The target is a CENP-V/GFA domain-containing protein from Rhodospirillales.

Target sequence: MKLLRSRLKMTTKGKCLCGAIEVTSDEKPDQIIACYCESCQKACGGGASFNIIKTDEGARLSKGETKIYNDTADSGNSLERHFCGMCGSPIFSVTTAYPGLKIWKAGLFSDIDGLEVITNIWCDSAPSWSTINHSIPSHGKSRQ

Starting nanobody, numbered sequentially along its chain: EVQLVESGGGLVQAGGSLRLSCVASGIFSFNHLTAWYRQPPGNERDWVATISRGSPSYADSVKGRFTVSRDNAKNTLYLQMNSLEPEDTATYYCWDLKYFIWGQGTLVTVSS

Modelled complex:
Amino acid sequence: MKLLRSRLKMTTKGKCLCGAIEVTSDEKPDQIIACYCESCQKACGGGASFNIIKTDEGARLSKGETKIYNDTADSGNSLERHFCGMCGSPIFSVTTAYPGLKIWKAGLFSDIDGLEVITNIWCDSAPSWSTINHSIPSHGKSRQ
Amino acid sequence: EVQLVESGGGLVQAGGSLRLSCVASGIFSFNHLTAWYRQPPGNERDWVATISRGSPSYADSVKGRFTVSRDNAKNTLYLQMNSLEPEDTATYYCWDLKYFIWGQGTLVTVSS
């Protein structure tokens, strides 16, 4: 093993469906958070959103510009939902509840095999056809 | 149930140092994304530092002065704060991604 390779950051890339938007992450994704709230179901077109949380330093847009849907969370915090204007892919969200963090959609990234969902939130809103792994921390709603 | 408890805050003169601790109770490990935030008096909560499985990250205002670390044997997250400035006066909170929980906070007051 070469010492130089052991000190380099592992860069991971992602893109939307059409490729107009690309993301670059300086380090491999950490862990996945599953959110089963109705807004995430609508925004992602399924039973949940699957999210990878990064600081601005940890991941950034490297190609293209997102469109923004300005939303308000049930908690009263503002929420910006960023998506691709060409293909509709959800990209990331930011919220005043967690300044400094971006909530990236896991499906964007090319190297996410082997990661695990570490927490489930808003499980009370999950559709009955969802398969939720309750052996990990699972919350009926988000924690306050 | 998992709880986070911060300690180590207090009054310190500008230029001084403090080390904050965040101790987790229950079955817990600081192996997930965990962060320090601060809330200056009368202001909104600001991000300070994050530590995960990879390298830590810092807000520009604290880079070079603050260091986040953890000791998993003690279930403790640390924030070493050096070269403190009056603008660092705030209540400091730790937060954990896996359990989506905040601590109760510890007050740091930096006098000129």
């Amino acid at each position: 093993m070469k010492l130089l390779r052991s000190r380099l950051k592992m860069t991971t890339k992602g893109k939307c469906l059409c490729g107009a938007i690309e993301v670059t992450s300086d380090e491999k994704p950490d862990q996945i958070i599953a959110c089963y709230c109705e807004s995430c179901q609508k925004a992602c077109g399924g039973g949940a959103s699957f999210n990878i949380i990064k600081t601005d330093e940890g991941a950034r847009l490297s190609k293209g510009e997102t469109k923004i849907y300005n939303d308000t969370a049930d908690s009263g915090n503002s929420l910006e939902r960023h998506f691709c204007g060409m293909c509709g892919s959800p990209i990331f969200s930011v919220t005043t509840a967690y300044p400094g963090l971006k909530i990236w959609k896991a499906g964007l990234f090319s190297d996410i095999d082997g990661l695990e969902v570490i927490t489930n939130i808003w499980c009370d809103s999950a559709p009955s056809w969802s398969t939720i792994n309750h052996s990990i921390p699972s919350h009926g709603k988000s924690r306050q | 149930e998992v709880q986070l408890v911060e300690s180590g805050g207090g009054l310190v003169q500008a230029g001084g140092s403090l080390r904050l601790s965040c101790v987790a109770s229950g079955i817990f490990s600081f192996n997930h994304l965990t962060a320090w935030y601060r809330q200056p008096p009368g202001n909104e909560r600001d991000w300070v530092a994050t530590i995960s499985r990879g390298s830590p990250s810092y807000a520009d205002s604290v880079k070079g002065r603050f260091t986040v670390s953890r000791d998993n044997a003690k279930n403790t997250l640390y924030l070493q704060m050096n070269s403190l400035e009056p603008e660092d006066t705030a209540t400091y909170y730790c937060w954990d991604l896996k359990y989506f929980i905040w601590g109760q906070g510890t007050l740091v007051t930096v006098s000129s």

The structures and binding effects described here, however plausible, were computed rather than measured.

## Variant 1: CDR1 and CDR3

There was reason to expect that His32→Tyr, Leu97→Phe and Lys98→Ile in the nanobody would weaken binding. Tyr32 settled against target Gln31, but Phe97 left target Ile33 and Ile53 for Tyr98 and Leu101. Ile98 kept the backbone hydrogen bond to target Thr119 while losing lysine's packing against Ile118 and Pro137. Framework and CDR2 contacts also disappeared, suggesting a shifted fit. The starting design was retained.

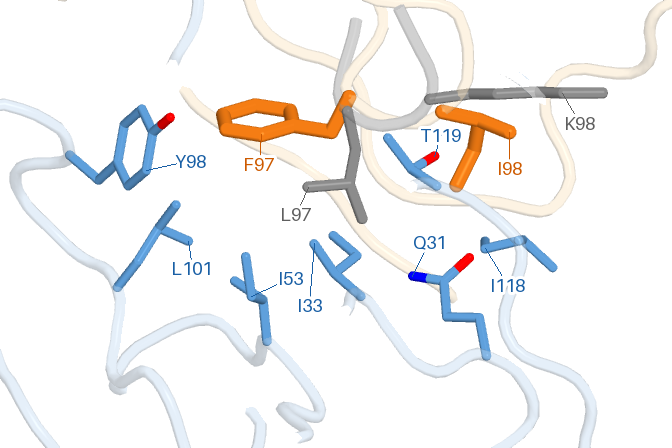
Lys98→Ile and Leu97→Phe near target Ile53, Tyr98 and Ile118, with old side chains gray, new ones orange and target residues blue. Only one of the repeated predictions is pictured each time, with dashes for its possible hydrogen bonds; the description keeps to bonds found in a majority of the models.

## Variant 2: Hydrophobic residues of CDR3

Leu97→Met with Phe100→Trp, computed against the starting design, came out positive for binding. Met97 preserved the packing against target Ile33 and Ile53 and added a backbone hydrogen bond to Thr119. Trp100 gave up target Arg143, kept Tyr98 and Ile121, and reached Ile33, Ile53, His139 and Ser142. It also hydrogen-bonded to target Tyr98. An indole offers more surface than a phenyl ring, plus a donor, though neither change was tested alone. Both were carried forward.

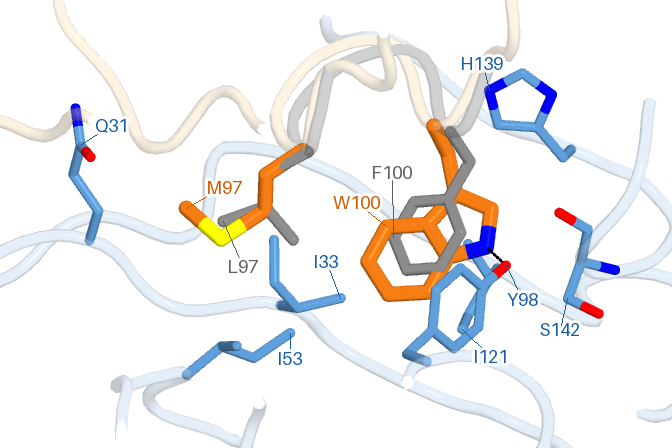
Phe100→Trp and Leu97→Met among target Ile33, Ile53, Tyr98 and Ile121.

## Variant 3: Positions 57 and 99

The Ser57→Ile, Tyr99→Gly variant was predicted to perform far worse than the best design so far. Serine had hydrogen-bonded to target Thr55 and Glu57, whereas isoleucine, lacking a hydroxyl, merely rested against Glu57. Glycine lost tyrosine's packing against target Pro137 and its backbone bond to His139, and may have loosened CDR3.

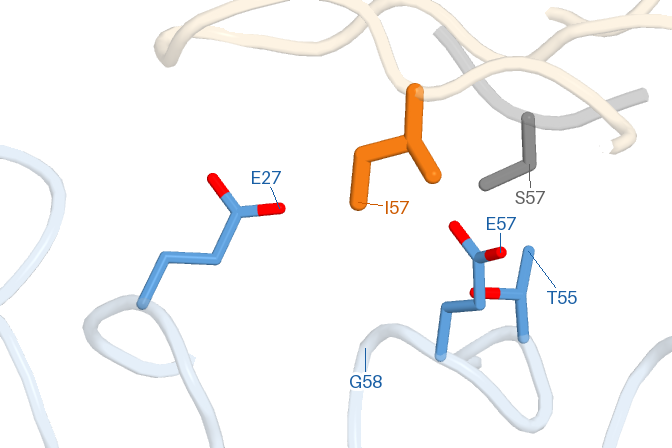
Ser57→Ile beside target Thr55 and Glu57.

## Variant 4: Arg53 and the end of CDR3

Much weaker binding was expected from Arg53→His, Lys98→Ile, Trp100→Leu and Ile101→Thr. His53 lay against target Glu27, abandoning the salt bridge to Asp30, and Ile98 lost target Ile118. The smaller Leu100 no longer reached target Ile53 or Tyr98. Thr101 picked up target Arg143, apparently too little compensation.

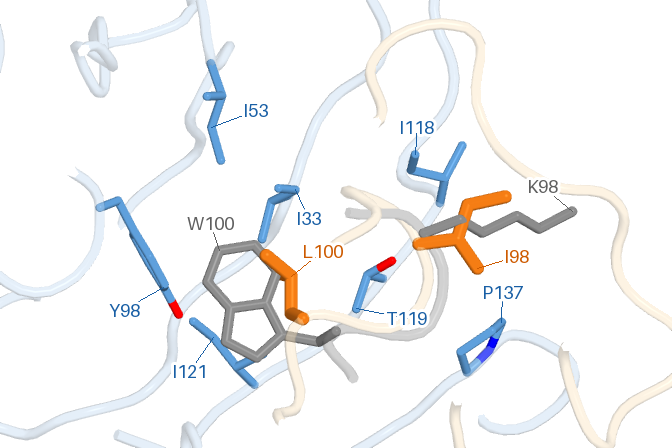
Trp100→Leu and Lys98→Ile near target Tyr98, Ile118 and Ile121.

## Variant 5: The interface margins

Modelled against the best design so far, Ser52→Leu with Ile101→Tyr was strongly negative for binding. Neither original residue had made much contact, and the larger replacements only grazed the target, Leu52 at Glu27 and Asp30, Tyr101 at Arg143. Binder Ser57 lost its hydrogen bonds, hinting at an indirect disturbance, but the contacts hardly explained so large a drop.

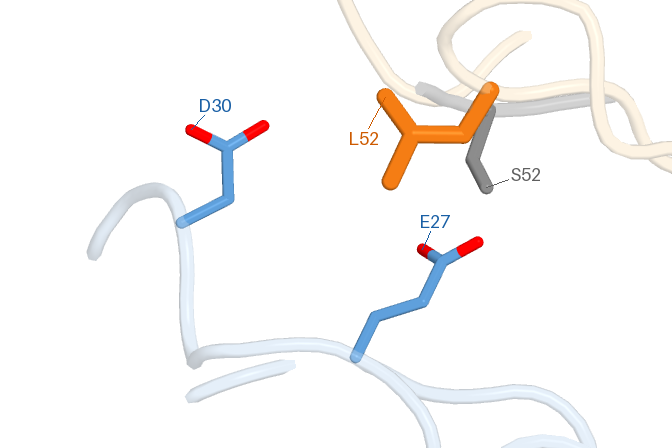
Ser52→Leu near target Glu27 and Asp30.

## Variant 6: CDR1 and CDR2

In the predictions, the Phe28→Val, Asn31→Asp, Gly54→Asn variant performed on par with the best design so far. The old residues had at most brushed the target, and the new ones made no lasting contact. Binder Met97 lost its backbone bond to target Thr119 without evident cost. The changes were not kept.

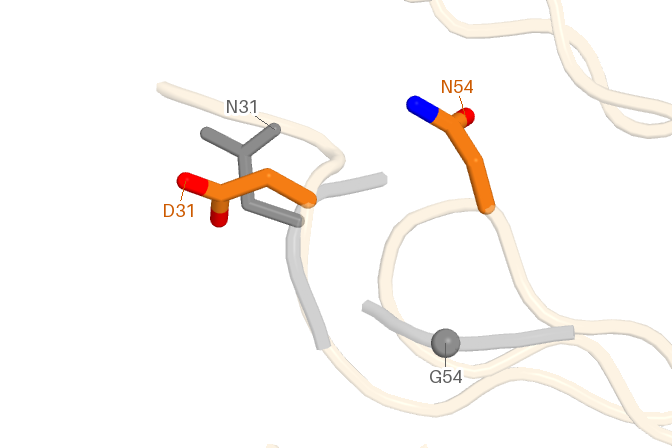
Gly54→Asn and Asn31→Asp, with the old binder overlaid on the new pose and no target residue near enough to draw.

## Variant 7: Positions 33, 53 and 58

There were grounds to expect weaker binding from Leu33→Trp, Arg53→Ser and Tyr58→Arg. Trp33 kept target Ile53 and added Leu101 and a backbone bond to Gln31. However, binder Trp95 lost target Leu101, and binder Thr50 and Ser57 stopped packing against target Thr55, so the bulky ring may have displaced its neighbours. Ser53 replaced the salt bridge to target Asp30 with a hydrogen bond, while position 58 stayed peripheral.

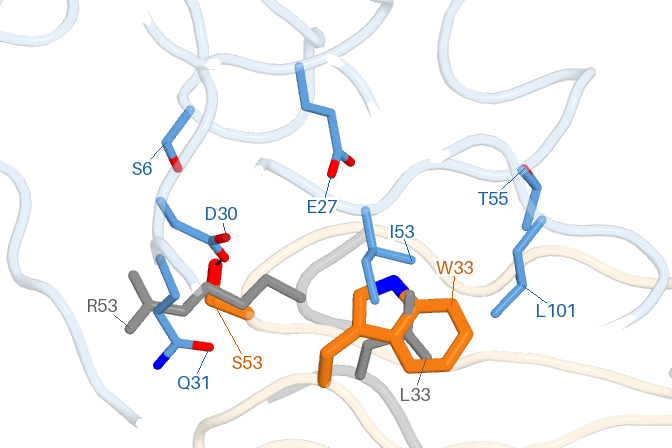
Leu33→Trp and Arg53→Ser near target Asp30, Gln31, Ile53 and Leu101.

## Variant 8: Positions 53 and 100

The computed effect of Arg53→Lys with Trp100→Tyr was strongly negative against the best design so far. Lys53 still touched target Asp30 but formed no salt bridge. Tyr100 retained only target Tyr98 and Ile121, losing the hydrogen bond and the reach to Ile33 and Ile53. Preserving charge and aromaticity did not preserve the fit.

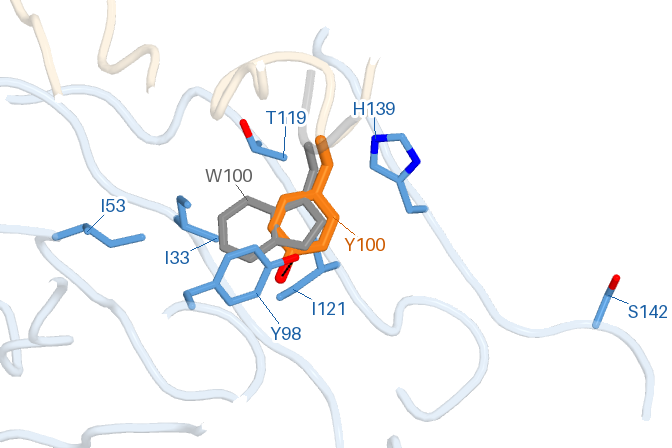
Trp100→Tyr among target Ile33, Ile53, Tyr98 and Ile121.

## Variant 9: Added positive charge

The Leu33→Lys, Ser52→Thr, Ser55→Arg, Tyr99→Arg variant was predicted to fare far worse than the best design so far. It could not be placed reliably on the target, so its contacts were unknown. Leu33 and Tyr99 had lain against target Ile53 and Pro137 respectively, nonpolar surfaces that probably suited charged replacements poorly.

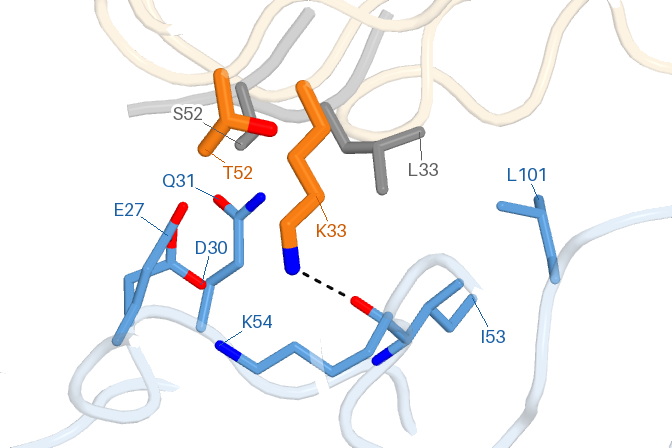
Leu33→Lys and Ser52→Thr with target Glu27, Ile53 and Leu101.

## Variant 10: Pairs in CDR1 and CDR2

There was reason to expect that His32→Ser, Leu33→Met, Gly54→Asn and Ser57→Asp would strengthen binding. Flexible Met33 reached target Leu101 as well as Ile53, and binder Asn31 gained a backbone bond to target Gln31. Asp57 kept the hydrogen bond to target Thr55 but lost that to Glu57, now a nearby like charge. Positions 32 and 54 remained marginal. The CDR1 gains perhaps outweighed the repulsion, and all four changes were carried forward.

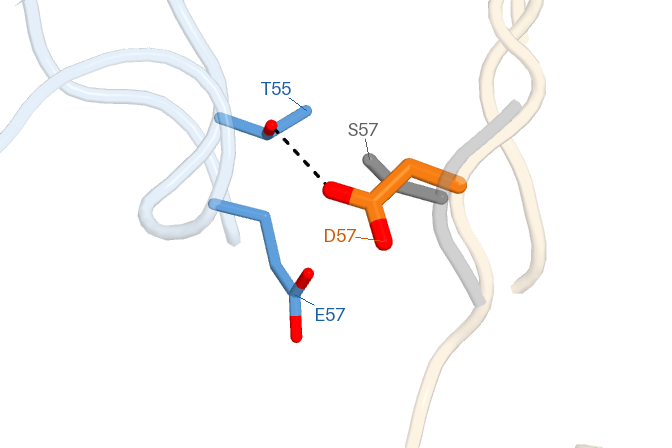
Ser57→Asp beside target Thr55 and Glu57.

## Variant 11: Nonpolar replacements

Computed against the best design so far, Arg53→Ile, Trp95→Phe, Lys98→Leu and Ile101→Leu were strongly negative for binding. Position 53 lost its salt bridge to target Asp30, and both the smaller Phe95 and binder Met33 lost target Leu101. Leu98 preserved the backbone bond to target Thr119, while position 101 drew back from target Arg143. Thinner hydrophobic packing plausibly contributed.

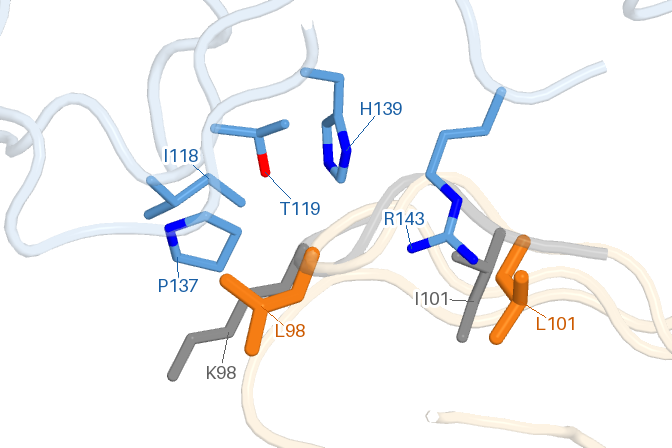
Lys98→Leu and Ile101→Leu near target Ile118, Thr119 and Arg143.

## Variant 12: All three loops

The Asn31→Met, Thr50→Leu, Met97→Arg, Tyr99→Glu variant performed far worse in the modelling than the best design so far. Arg97 gained a salt bridge to target Asp30 and a hydrogen bond to Gln31, but laid a charged side chain against Ile33 and Ile53, probably at a desolvation cost. Glu99 lost target Pro137, and Met31 lost the backbone bond to target Gln31. Leu50, like threonine, contacted target Thr55.

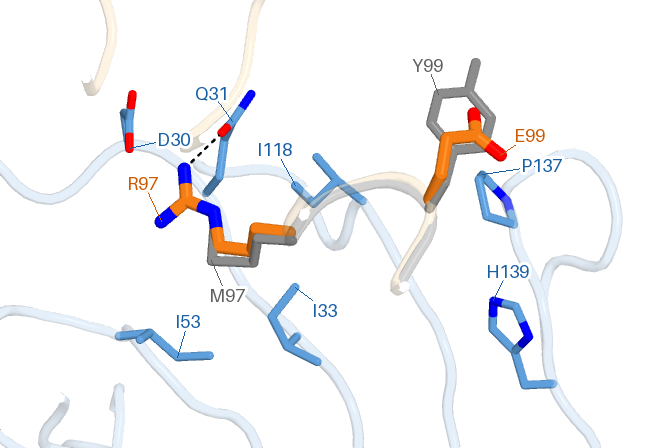
Met97→Arg and Tyr99→Glu near target Asp30, Ile33, Ile53 and Pro137.

## Variant 13: Positions 31, 53 and 100

Asn31→Asp, Arg53→Pro and Trp100→Met were expected to make binding neither stronger nor weaker. Asp31 kept the backbone bond to target Gln31, but Pro53 surrendered the salt bridge to target Asp30, and Met100 packed only against target Ile121 and His139. The contacts did not explain why these losses were tolerated. The changes were set aside.

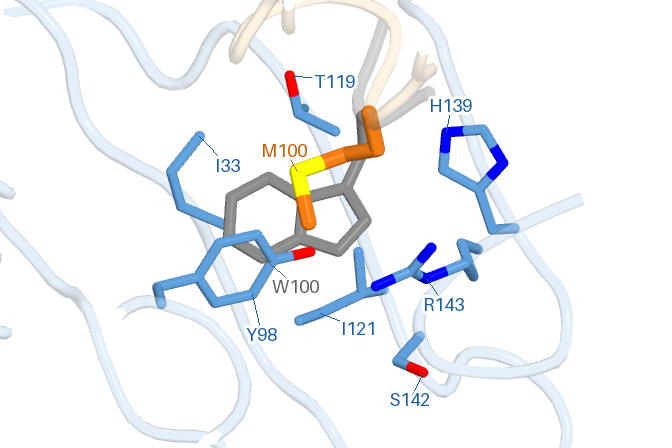
Trp100→Met near target Tyr98, Ile121 and His139.

## Variant 14: Positions 31, 53, 57 and 97

Relative to the best design so far, Asn31→Ser, Arg53→Lys, Asp57→Ser and Met97→Leu gave a strongly negative computed outcome. Lys53 held the salt bridge to target Asp30, but positions 31, 57 and 97 lost their respective hydrogen bonds to target Gln31, Thr55 and Thr119. Binder Met33 also slipped off target Leu101. New bonds from binder Ser32 to target Asp30 and Gln31 apparently could not compensate.

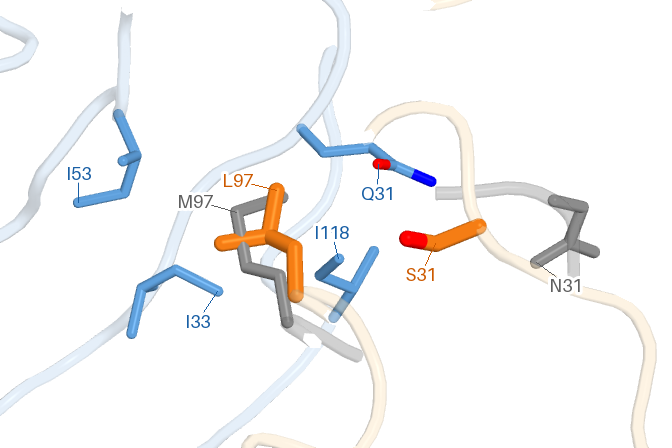
Met97→Leu and Asn31→Ser near target Gln31, Ile33 and Ile53.

## Variant 15: Replacing polar side chains

The Ser32→Trp, Thr50→Ile, Asp57→Ala variant was predicted to roughly match the best design so far. Trp32 packed against target Gln31 and Ile118, which serine had only skimmed, and Ile50 added target Leu101. Ala57 shed both the repulsion from target Glu57 and the hydrogen bond to Thr55. Binder Asn31 and Arg53 also lost polar interactions, so gains and losses may have cancelled. Nothing was carried forward.

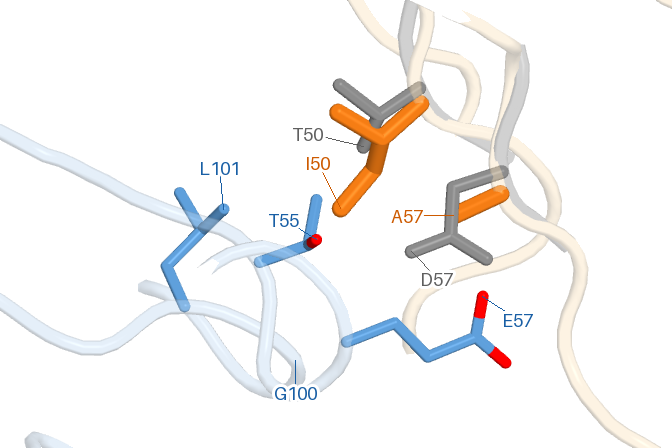
Asp57→Ala and Thr50→Ile near target Thr55, Glu57 and Leu101.

## Variant 16: Aromatics in CDR1 and CDR2

There was reason to expect much weaker binding from Met33→Tyr, Ser55→Trp and Asp57→Ser. Tyr33 left target Ile53 and Leu101 for Lys54, suggesting that the rigid ring could not follow methionine's path. Trp55 exchanged a hydrogen bond to target Glu27 for packing against Lys9 and Glu27, and Ser57 scarcely reached target Thr55.

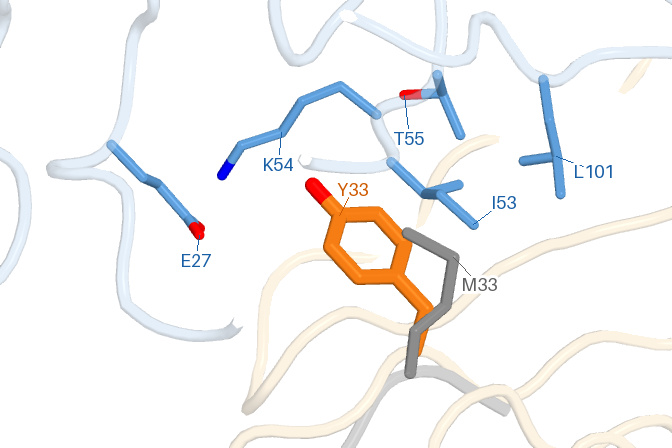
Met33→Tyr near target Ile53, Lys54 and Leu101.

## Variant 17: Phe28 and the CDR2 backbone

Phe28→Val, Ser52→Gly and Arg53→Pro, computed against the best design so far, were positive for binding. Positions 28 and 52 had no lasting contact before or after. Pro53 gave up the salt bridge but rested against target Asp30 and Gln31, while binder Asn54 and Ser55 gained hydrogen bonds to target Lys54 and Glu27 respectively. Flexible glycine beside constrained proline may have reshaped the loop to present those neighbours. All three changes were kept.

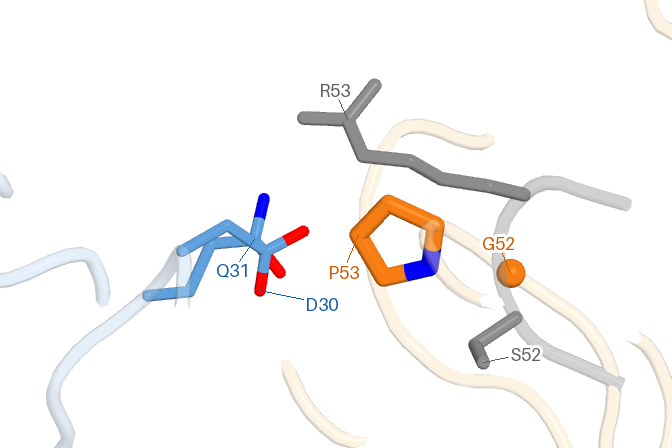
Arg53→Pro and Ser52→Gly near target Asp30 and Gln31.

## Variant 18: Asp57 and CDR3

The Asp57→Ser, Trp95→Phe, Met97→Tyr, Lys98→Ser variant was predicted to perform far worse than the best design so far. Ser57 lost target Thr55, Phe95 lost target Leu101, and Tyr97 traded target Ile33 for Leu101. Ser98 bonded to target Gln31 instead of engaging Ile118, Thr119 and Pro137, suggesting that CDR3 had moved out of register.

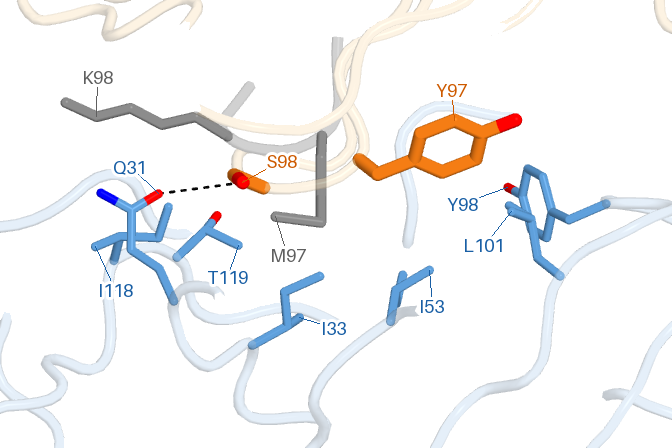
Met97→Tyr and Lys98→Ser near target Gln31, Ile33, Leu101 and Thr119.

## What this target wants from a binder

Variant 17 was the best design overall, with far better predicted binding than the start and a confidently modelled interface. It carried Phe28→Val, His32→Ser, Leu33→Met, Ser52→Gly, Arg53→Pro, Gly54→Asn, Ser57→Asp, Leu97→Met and Phe100→Trp.

Final sequence: EVQLVESGGGLVQAGGSLRLSCVASGIVSFNSMTAWYRQPPGNERDWVATIGPNSPDYADSVKGRFTVSRDNAKNTLYLQMNSLEPEDTATYYCWDMKYWIWGQGTLVTVSS

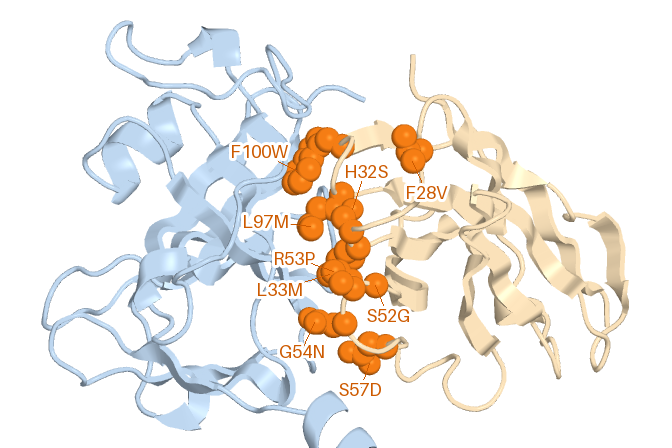
The whole final complex, with the target pale blue, the binder pale orange and side chains that differ from the start as orange spheres.

The predictions favored broad hydrophobic coverage of target Ile33, Ile53, Tyr98, Leu101 and Ile121, supplied by flexible methionines at binder positions 33 and 97 and tryptophans at 95 and 100. Alongside, binder Lys98 and Tyr99 offered a long chain and a ring to target Pro137, with backbone bonds to Thr119 and His139. Framework Tyr37, Trp47 and Trp102 covered the target loop from Tyr98 to Gly100.

In CDR2, the predictions favored Gly52 and Pro53 followed by small polar residues at 54, 55 and 57, bonding to target Glu27, Lys54 and Thr55. The salt bridge to target Asp30 was dispensable, and like charge near Glu57 was tolerated.

They disfavored variants with aromatic or positively charged residues at binder positions 33 or 97, or with Trp95, Lys98 or Tyr99 replaced. Variants replacing Trp100 with leucine or tyrosine also fell well behind, although one with methionine held level. Because every variant combined changes, these preferences remain inferences about individual positions.